# Fitting an Antibody to a Charged PRC-Barrel Surface

A charged protein surface is comfortable in water, so a binder must compensate for every polar group it buries. This site on a PRC-barrel domain-containing protein from Pseudomonas boanensis poses that problem: its strands and loops are rich in acidic residues, interspersed with basic and hydrophobic side chains.

The structures described here were computed, and each substitution was judged by a prediction model's rating of the interface, not by experiment.

Target sequence: MARDYTDGRYKVYLGRTAGAPRVGRIDGDEFVRSDSNQLLYRLEGKDVYDMSGEHVGEIMDAGDFAMVVKRSPTSIDCILVFVPE

Starting antibody Fv: VH: DVQLQESGPSLVKPSQTLSLTCSVTGDSVTSNHWSWIRKFPGNRLEYMGYVTASEYTYYNPSLKSRISITRDTSKNQYYLDLNSVTTEDTATYYCANPFRGYWGQGTLVTVSA VL: DIVLTQSPATLSVTPGNSVSLSCRASQSVKEALHWYQQKSHESPRLLIKFASQLMSGIPSRFSGSGSGTDFTLSINSVETEDFGMYFCQQDQRKPYTFGGGTKLEIK

Modelled complex:
Amino acid sequence: MARDYTDGRYKVYLGRTAGAPRVGRIDGDEFVRSDSNQLLYRLEGKDVYDMSGEHVGEIMDAGDFAMVVKRSPTSIDCILVFVPE
Amino acid sequence: DVQLQESGPSLVKPSQTLSLTCSVTGDSVTSNHWSWIRKFPGNRLEYMGYVTASEYTYYNPSLKSRISITRDTSKNQYYLDLNSVTTEDTATYYCANPFRGYWGQGTLVTVSA
Amino acid sequence: DIVLTQSPATLSVTPGNSVSLSCRASQSVKEALHWYQQKSHESPRLLIKFASQLMSGIPSRFSGSGSGTDFTLSINSVETEDFGMYFCQQDQRKPYTFGGGTKLEIK
């Protein structure tokens, strides 16, 4: 059962490191918005796209939070973290 | 340049399955969001559903028991199957990536006995 | 479902004049409202995404405004190639829906 991150409120952070900056929020819809209400990303099921339509990564549920990861031949990069409010 | 082209039958009998193919060039079918949208006689548009990069699918609830959207990465194609059609399914069918503004030319499918 | 109501259904204009087309949503779609043009025998052409973002290659005489429930597409100095159908579309909430369209025709 996959969690629907468009149904609820989440803080969104850039990366998974300590001190990762908060870039915005999810507030009950499929968009990630900045604190100034600028559209940053769009959620489509497990997938995250930027506002130009480029695929940013896939959502991986980590229990207490979620990670948006992008796979490459040499790494798996955590691009964003969603934390429930 | 990204191009989308619909193909499939132009005439389908009631109760049959309407099957359409979208051929994608200039982009990978695995890297984007790919939709089917139809336009009825009288200029009414309906967003039917989509398949995402990770193969997540969304179907309009009005169609969810009858619709399937799939893809074939080796052919760089994605597909629409619409089961149990009636004359009310007569429409021009478009494959599209509406987020980027890419649309096929459309294919008219008539459902008639 | 979110109903998008476009008005007027038909708008007759002399080339060179400016027009505004209305799209009203039955509930807020925030800024997730997009405008398409469709000419006879052509596929839809995305003009404006997210209420006001003009797509590359679209003439600057097209502009969009609004948020929430009331949206406007403006065409400054209509040209002969602008005649055709115009549709609004929302993707704020599933199911995604289209307006019924406005036909822009020569007066």

Numbering runs sequentially along each chain rather than following an antibody scheme.

## 1. Light-chain F50W + Y96W

Light-chain Phe50, in CDR-L2, rested on target Phe31, Leu39 and Met51, while light-chain Tyr96, in CDR-L3, hydrogen-bonded to target Glu30. With tryptophan at both positions, the design was a far poorer predicted binder than the starting antibody.

No reliable binding arrangement emerged, leaving no new contacts to interpret. The larger rings may have fitted badly, but neither could be blamed individually.

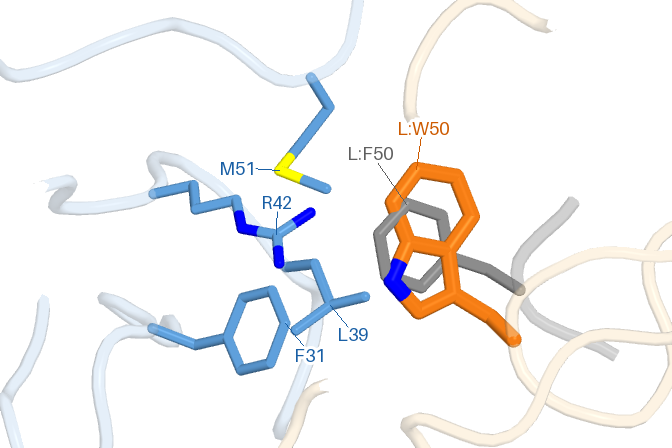
Light-chain F50W is shown with target Phe31, Leu39, Arg42 and Met51, with the old side chain gray, the new one orange and the target residues blue. Dashes in these pictures mark polar contacts in a single prediction; some don't hold up in repeat predictions, and the text doesn't count them.

## 2. Heavy-chain Y56W + R100L

Heavy-chain Tyr56, in CDR-H2, lay against target Glu44 and Gly45. Heavy-chain Arg100, in CDR-H3, formed a salt bridge with target Glu54 and hydrogen-bonded to the Gly53 backbone. Replacing both gave a design that underperformed the starting antibody in silico.

The tryptophan added contact with target Lys46, but the leucine only grazed Ser52 and Gly53. Light-chain Lys49 also lost its bond to the target Met51 backbone. The lost polar interactions probably outweighed any extra packing.

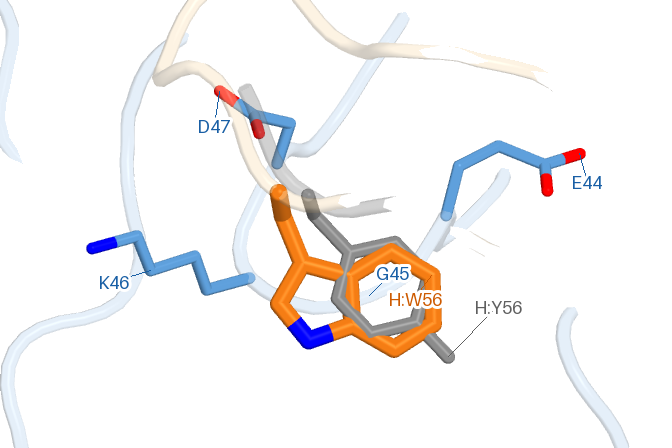
Heavy-chain Y56W is shown with target Glu44, Gly45, Lys46 and Asp47.

## 3. Light-chain A32V

Light-chain Ala32, in CDR-L1, touched target Phe31. Valine here made a better predicted binder than the starting antibody, and this became the best design so far.

The valine met the same ring and gained no new partner. Its two extra methyl groups plausibly covered that hydrophobic surface more fully.

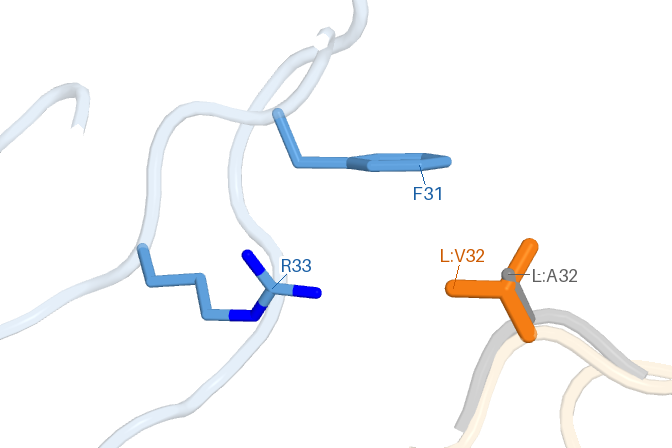
Light-chain A32V is shown with target Phe31 and Arg33.

## 4. Heavy-chain A53V + light-chain Q92L

Heavy-chain Ala53, in CDR-H2, touched target His55 and made a backbone hydrogen bond to Tyr49. Light-chain Gln92, in CDR-L3, hydrogen-bonded to target Asp29. The double substitution outperformed the best design so far in silico and was carried forward.

The valine kept both interactions and added packing against target Tyr49. The leucine lay against target Asp29 and Phe31, while light-chain Arg93 gained a bond to the target Gly28 backbone. Better coverage of aromatic rings may have helped, although the two contributions were not separated.

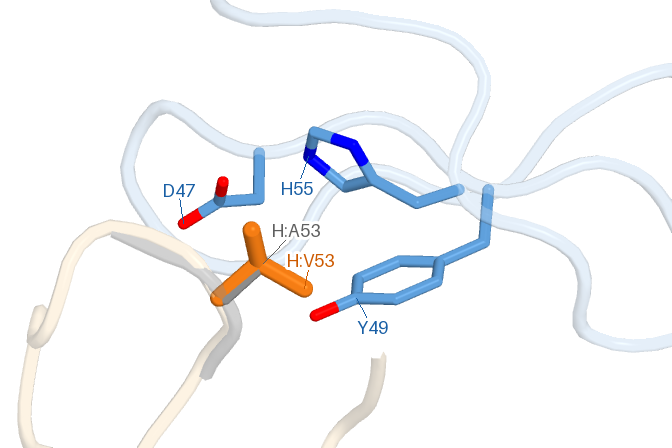
Heavy-chain A53V is shown with target Asp47, Tyr49 and His55.

## 5. Heavy-chain N32G + F99V

Heavy-chain Asn32, in CDR-H1, brushed target Tyr49 and Gly53, and heavy-chain Phe99, in CDR-H3, now rested on target Met51 and Gly53. Shrinking both left the design about level by the score with the best design so far, and neither substitution was kept.

The glycine still brushed target Tyr49, and the valine skimmed Met51, Ser52 and Gly53. A new bond from heavy-chain Arg100 to the target Ser52 backbone may have offset the reduced packing.

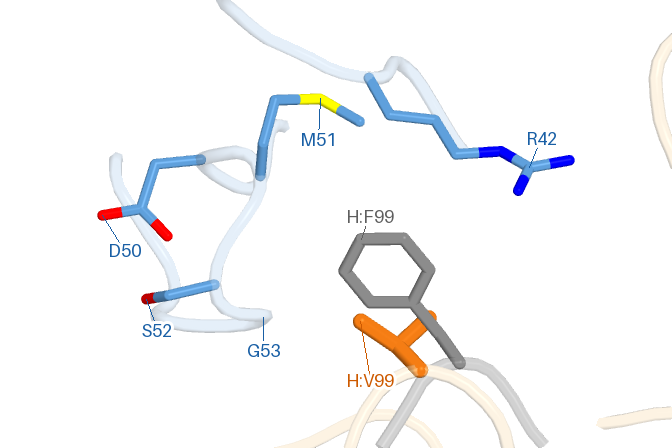
Heavy-chain F99V is shown with target Arg42, Asp50, Met51, Ser52 and Gly53.

## 6. Heavy-chain N32D + Y56A

These substitutions replaced the lightly engaged heavy-chain Asn32 and removed the heavy-chain Tyr56 ring from target Glu44 and Gly45. By the score, the result was inferior to the best design so far.

The aspartate remained peripheral, the alanine scarcely reached target Asp47, and heavy-chain His33 lost its packing against target Tyr49. Losing the ring was a likely cost, though adding negative charge near an acidic surface could also have hurt.

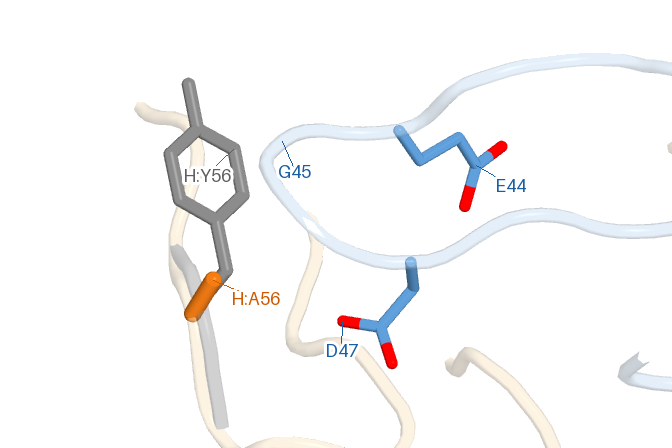
Heavy-chain Y56A is shown with target Glu44, Gly45 and Asp47.

## 7. Light-chain K30H

Light-chain Lys30, in CDR-L1, formed a salt bridge with target Asp29 but also sat near the like-charged Arg33. Histidine here gave a poorer predicted binder than the best design so far.

Shorter and mostly neutral, the histidine made only glancing contact with either residue. The salt bridge was apparently worth more than any relief from repulsion.

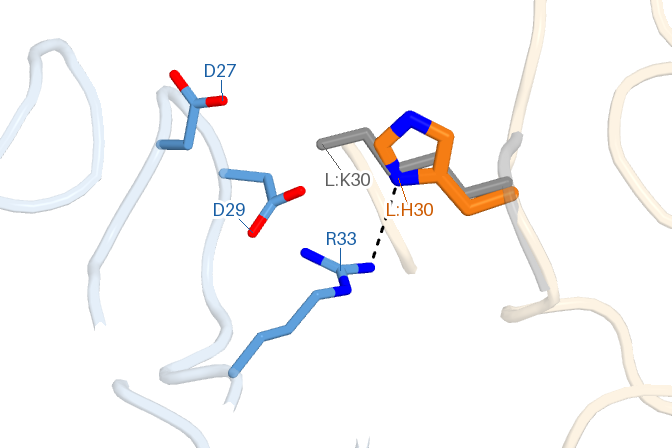
Light-chain K30H is shown with target Asp27, Asp29 and Arg33.

## 8. Heavy-chain H33S + light-chain L92P

Heavy-chain His33, in CDR-H1, lay against target Glu44 and Tyr49 and hydrogen-bonded to the former. Light-chain Leu92 touched target Asp29 and Phe31. The new design was superior by the score to the best design so far, and both substitutions were retained.

The serine hydrogen-bonded to both target Glu44 and Tyr49. The proline stayed against target Asp29 and gained a backbone-to-backbone bond with Glu30, although heavy-chain Arg100 lost its bond to target Gly53. Proline restricts backbone rotation and may have held CDR-L3 in a favorable shape, but either substitution could have driven the gain.

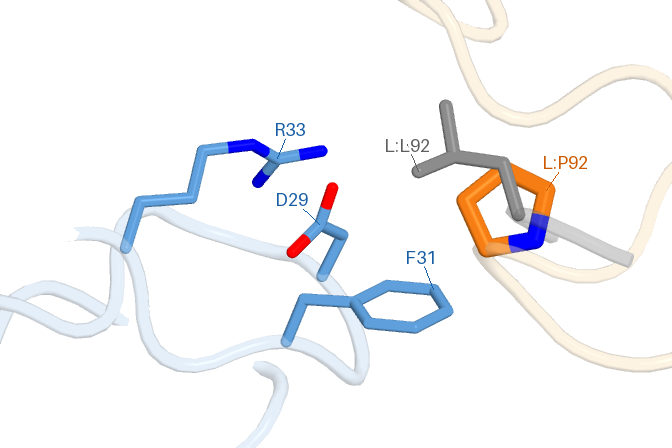
Light-chain L92P is shown with target Asp29, Phe31 and Arg33.

## 9. Heavy-chain S54K + light-chain K30N

Heavy-chain Ser54, in CDR-H2, bonded to target Asp47 through both backbone and hydroxyl, and touched Glu58. Light-chain Lys30 paired with target Asp29 and now also bonded to the Asp27 backbone. With both replaced, the design greatly underperformed the best design so far in silico.

The antibody could not be placed with confidence. Lysine probably could not reproduce serine's short-range bonding, despite a charge complementary to target Asp47, and asparagine could not form a salt bridge.

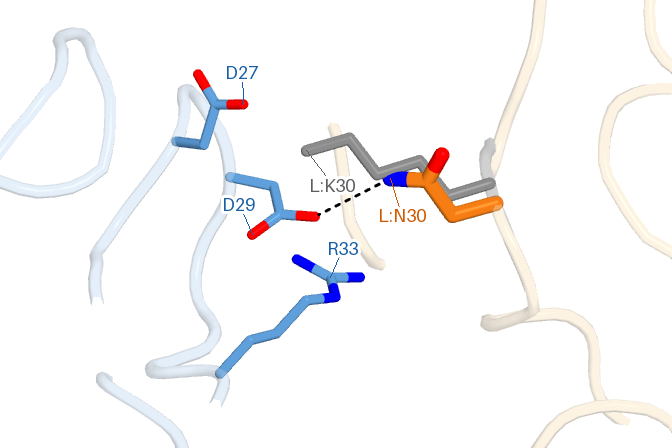
Light-chain K30N is shown with target Asp27, Asp29 and Arg33.

## 10. Light-chain E31K + P92Y

Light-chain Glu31, in CDR-L1, formed a salt bridge with target Arg33 and touched Leu39. Light-chain Pro92 engaged target Asp29 and the Glu30 backbone. Substituting both produced a much poorer predicted binder than the best design so far.

The lysine found no stable partner. The tyrosine hydrogen-bonded to target Asp29 but lacked proline's backbone bond, and light-chain Lys30 and Tyr96 lost bonds to target Asp27 and Arg42, respectively. Charge reversal beside an arginine and a disturbed CDR-L3 may both have contributed.

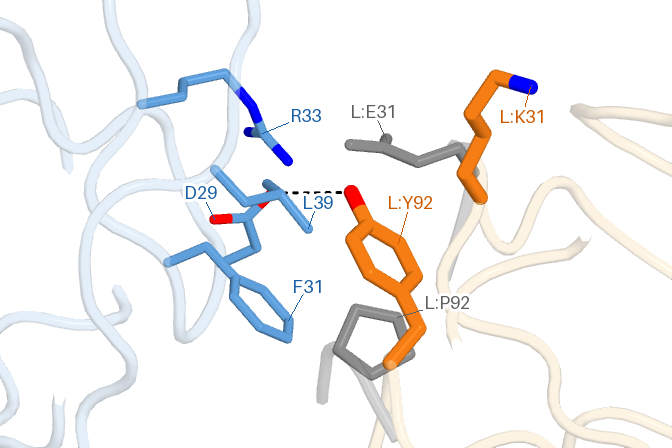
Light-chain E31K + P92Y is shown with target Asp29, Phe31, Arg33 and Leu39.

## 11. Light-chain P92H

Here light-chain Pro92, with its contacts to target Asp29 and Glu30, was replaced alone. The design was inferior by the score to the best design so far.

Like glutamine and tyrosine earlier, histidine hydrogen-bonded to target Asp29. However, the backbone bond to Glu30 disappeared, and light-chain Asp91 and Tyr96 lost hydrogen bonds to target Arg42. This suggested that the position mattered more for shaping the loop than for side-chain bonding.

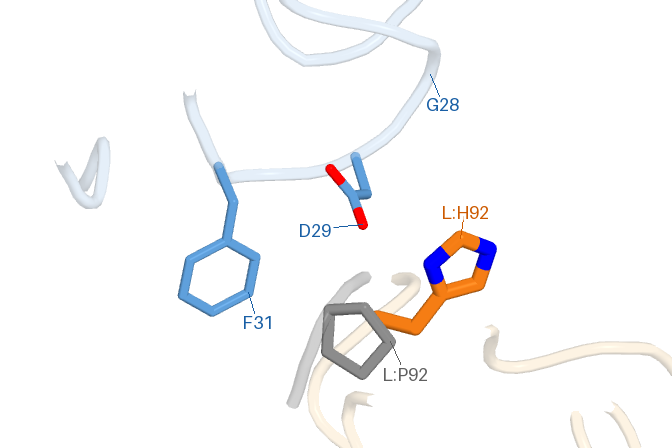
Light-chain P92H is shown with target Gly28, Asp29 and Phe31.

## 12. Heavy-chain S33Y + light-chain D91E

Heavy-chain Ser33 bonded to target Glu44 and Tyr49. Light-chain Asp91, in CDR-L3, held target Arg42 through a salt bridge, a backbone hydrogen bond and packing. With both enlarged, the design underperformed the best design so far in silico by a wide margin.

The tyrosine bonded to target Arg42 instead, and heavy-chain Val53 lost its bond to target Tyr49. The glutamate kept the salt bridge but approached target Glu30 and Glu44. Crowding and charge repulsion were both plausible causes.

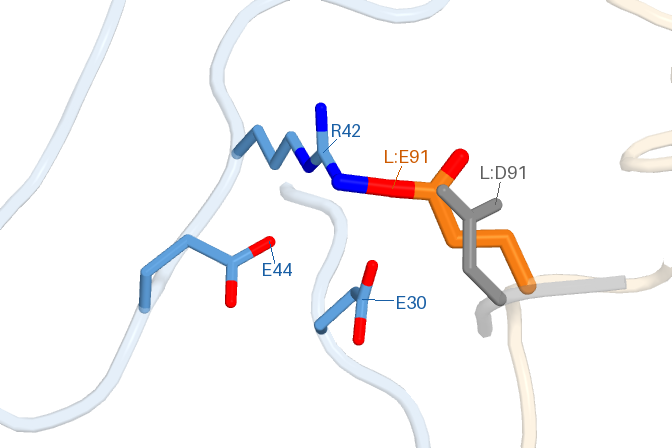
Light-chain D91E is shown with target Glu30, Arg42 and Glu44.

## 13. Light-chain Y96I

Light-chain Tyr96 now hydrogen-bonded to both target Glu30 and Arg42. Isoleucine in its place made a far poorer predicted binder than the best design so far.

The isoleucine had no persistent contact with the target. Light-chain Asp91 lost its backbone bond and packing with target Arg42 and sat near the like-charged Glu30. Tyrosine's reach and hydroxyl therefore seemed to organize this cluster of charges.

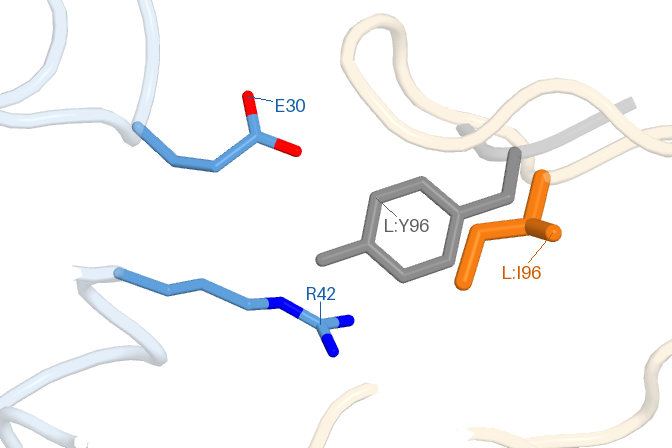
Light-chain Y96I is shown with target Glu30 and Arg42.

## 14. Heavy-chain N32T

In the best design so far, heavy-chain Asn32 hydrogen-bonded to the target Gly53 backbone. Threonine performed about equally in silico and was not adopted.

It only grazed target Tyr49 and Gly53, but heavy-chain Arg100 regained its bond to that glycine's backbone, perhaps compensating.

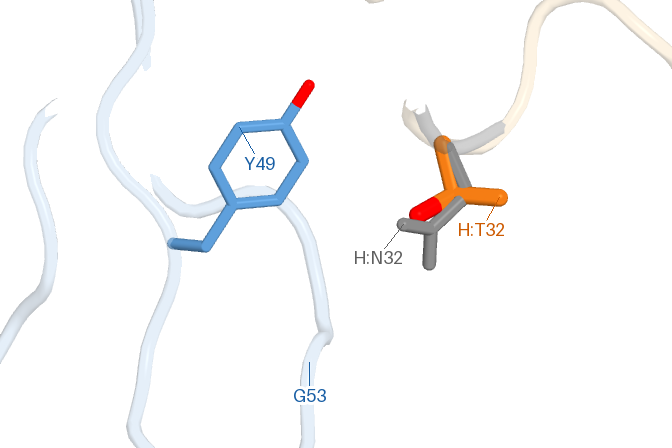
Heavy-chain N32T is shown with target Tyr49 and Gly53.

## 15. Light-chain D91E + Y96I

This design replaced light-chain Asp91, paired with target Arg42, and light-chain Tyr96, which bridged target Arg42 and Glu30. It was far inferior by the score to the best design so far.

The glutamate retained the salt bridge but lay near target Glu30, while the isoleucine was disengaged. Light-chain Pro92 and Arg93 lost their bonds to the target backbone. The longer acid evidently could not make up for the missing tyrosine, though its own cost remained unresolved.

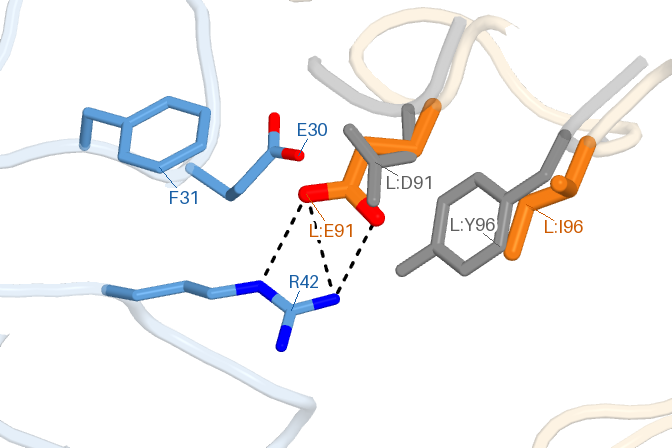
Light-chain D91E + Y96I is shown with target Glu30, Phe31 and Arg42.

## What the predictions favored

Design 8 was the best overall and a far better predicted binder than the starting antibody. It carried heavy-chain H33S + A53V and light-chain A32V + Q92P.

Final sequence: VH: DVQLQESGPSLVKPSQTLSLTCSVTGDSVTSNSWSWIRKFPGNRLEYMGYVTVSEYTYYNPSLKSRISITRDTSKNQYYLDLNSVTTEDTATYYCANPFRGYWGQGTLVTVSA VL: DIVLTQSPATLSVTPGNSVSLSCRASQSVKEVLHWYQQKSHESPRLLIKFASQLMSGIPSRFSGSGSGTDFTLSINSVETEDFGMYFCQQDPRKPYTFGGGTKLEIK

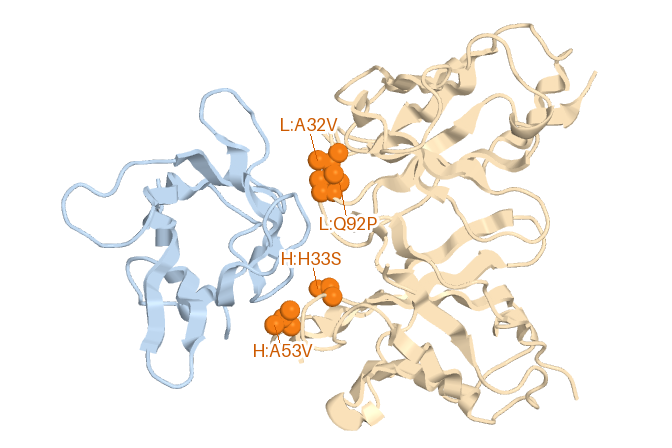
The final complex is shown with the target pale blue, the binder pale orange and side chains that differ from the start as orange spheres.

The predictions favored precisely placed polar groups. Single substitutions gave the clearest evidence, supporting light-chain Tyr96 between target Glu30 and Arg42, light-chain Lys30 beside target Asp29, and a loop-restraining light-chain Pro92. Paired substitutions were consistent with keeping light-chain Asp91 and Glu31 opposite target Arg42 and Arg33, and small hydroxyl side chains at heavy-chain positions 33 and 54, facing target Glu44 and Asp47.

Around these, the predictions favored modest hydrophobic packing: light-chain Val32 on target Phe31 and, less certainly, heavy-chain Val53 on target Tyr49, with light-chain Phe50 and heavy-chain Tyr56 retained. Heavy-chain positions 32 and 99 appeared more tolerant.

On this computed evidence, the things to avoid were removing salt bridges or the bridging tyrosine, bringing like charges together, and putting bulky side chains where small ones already made hydrogen bonds.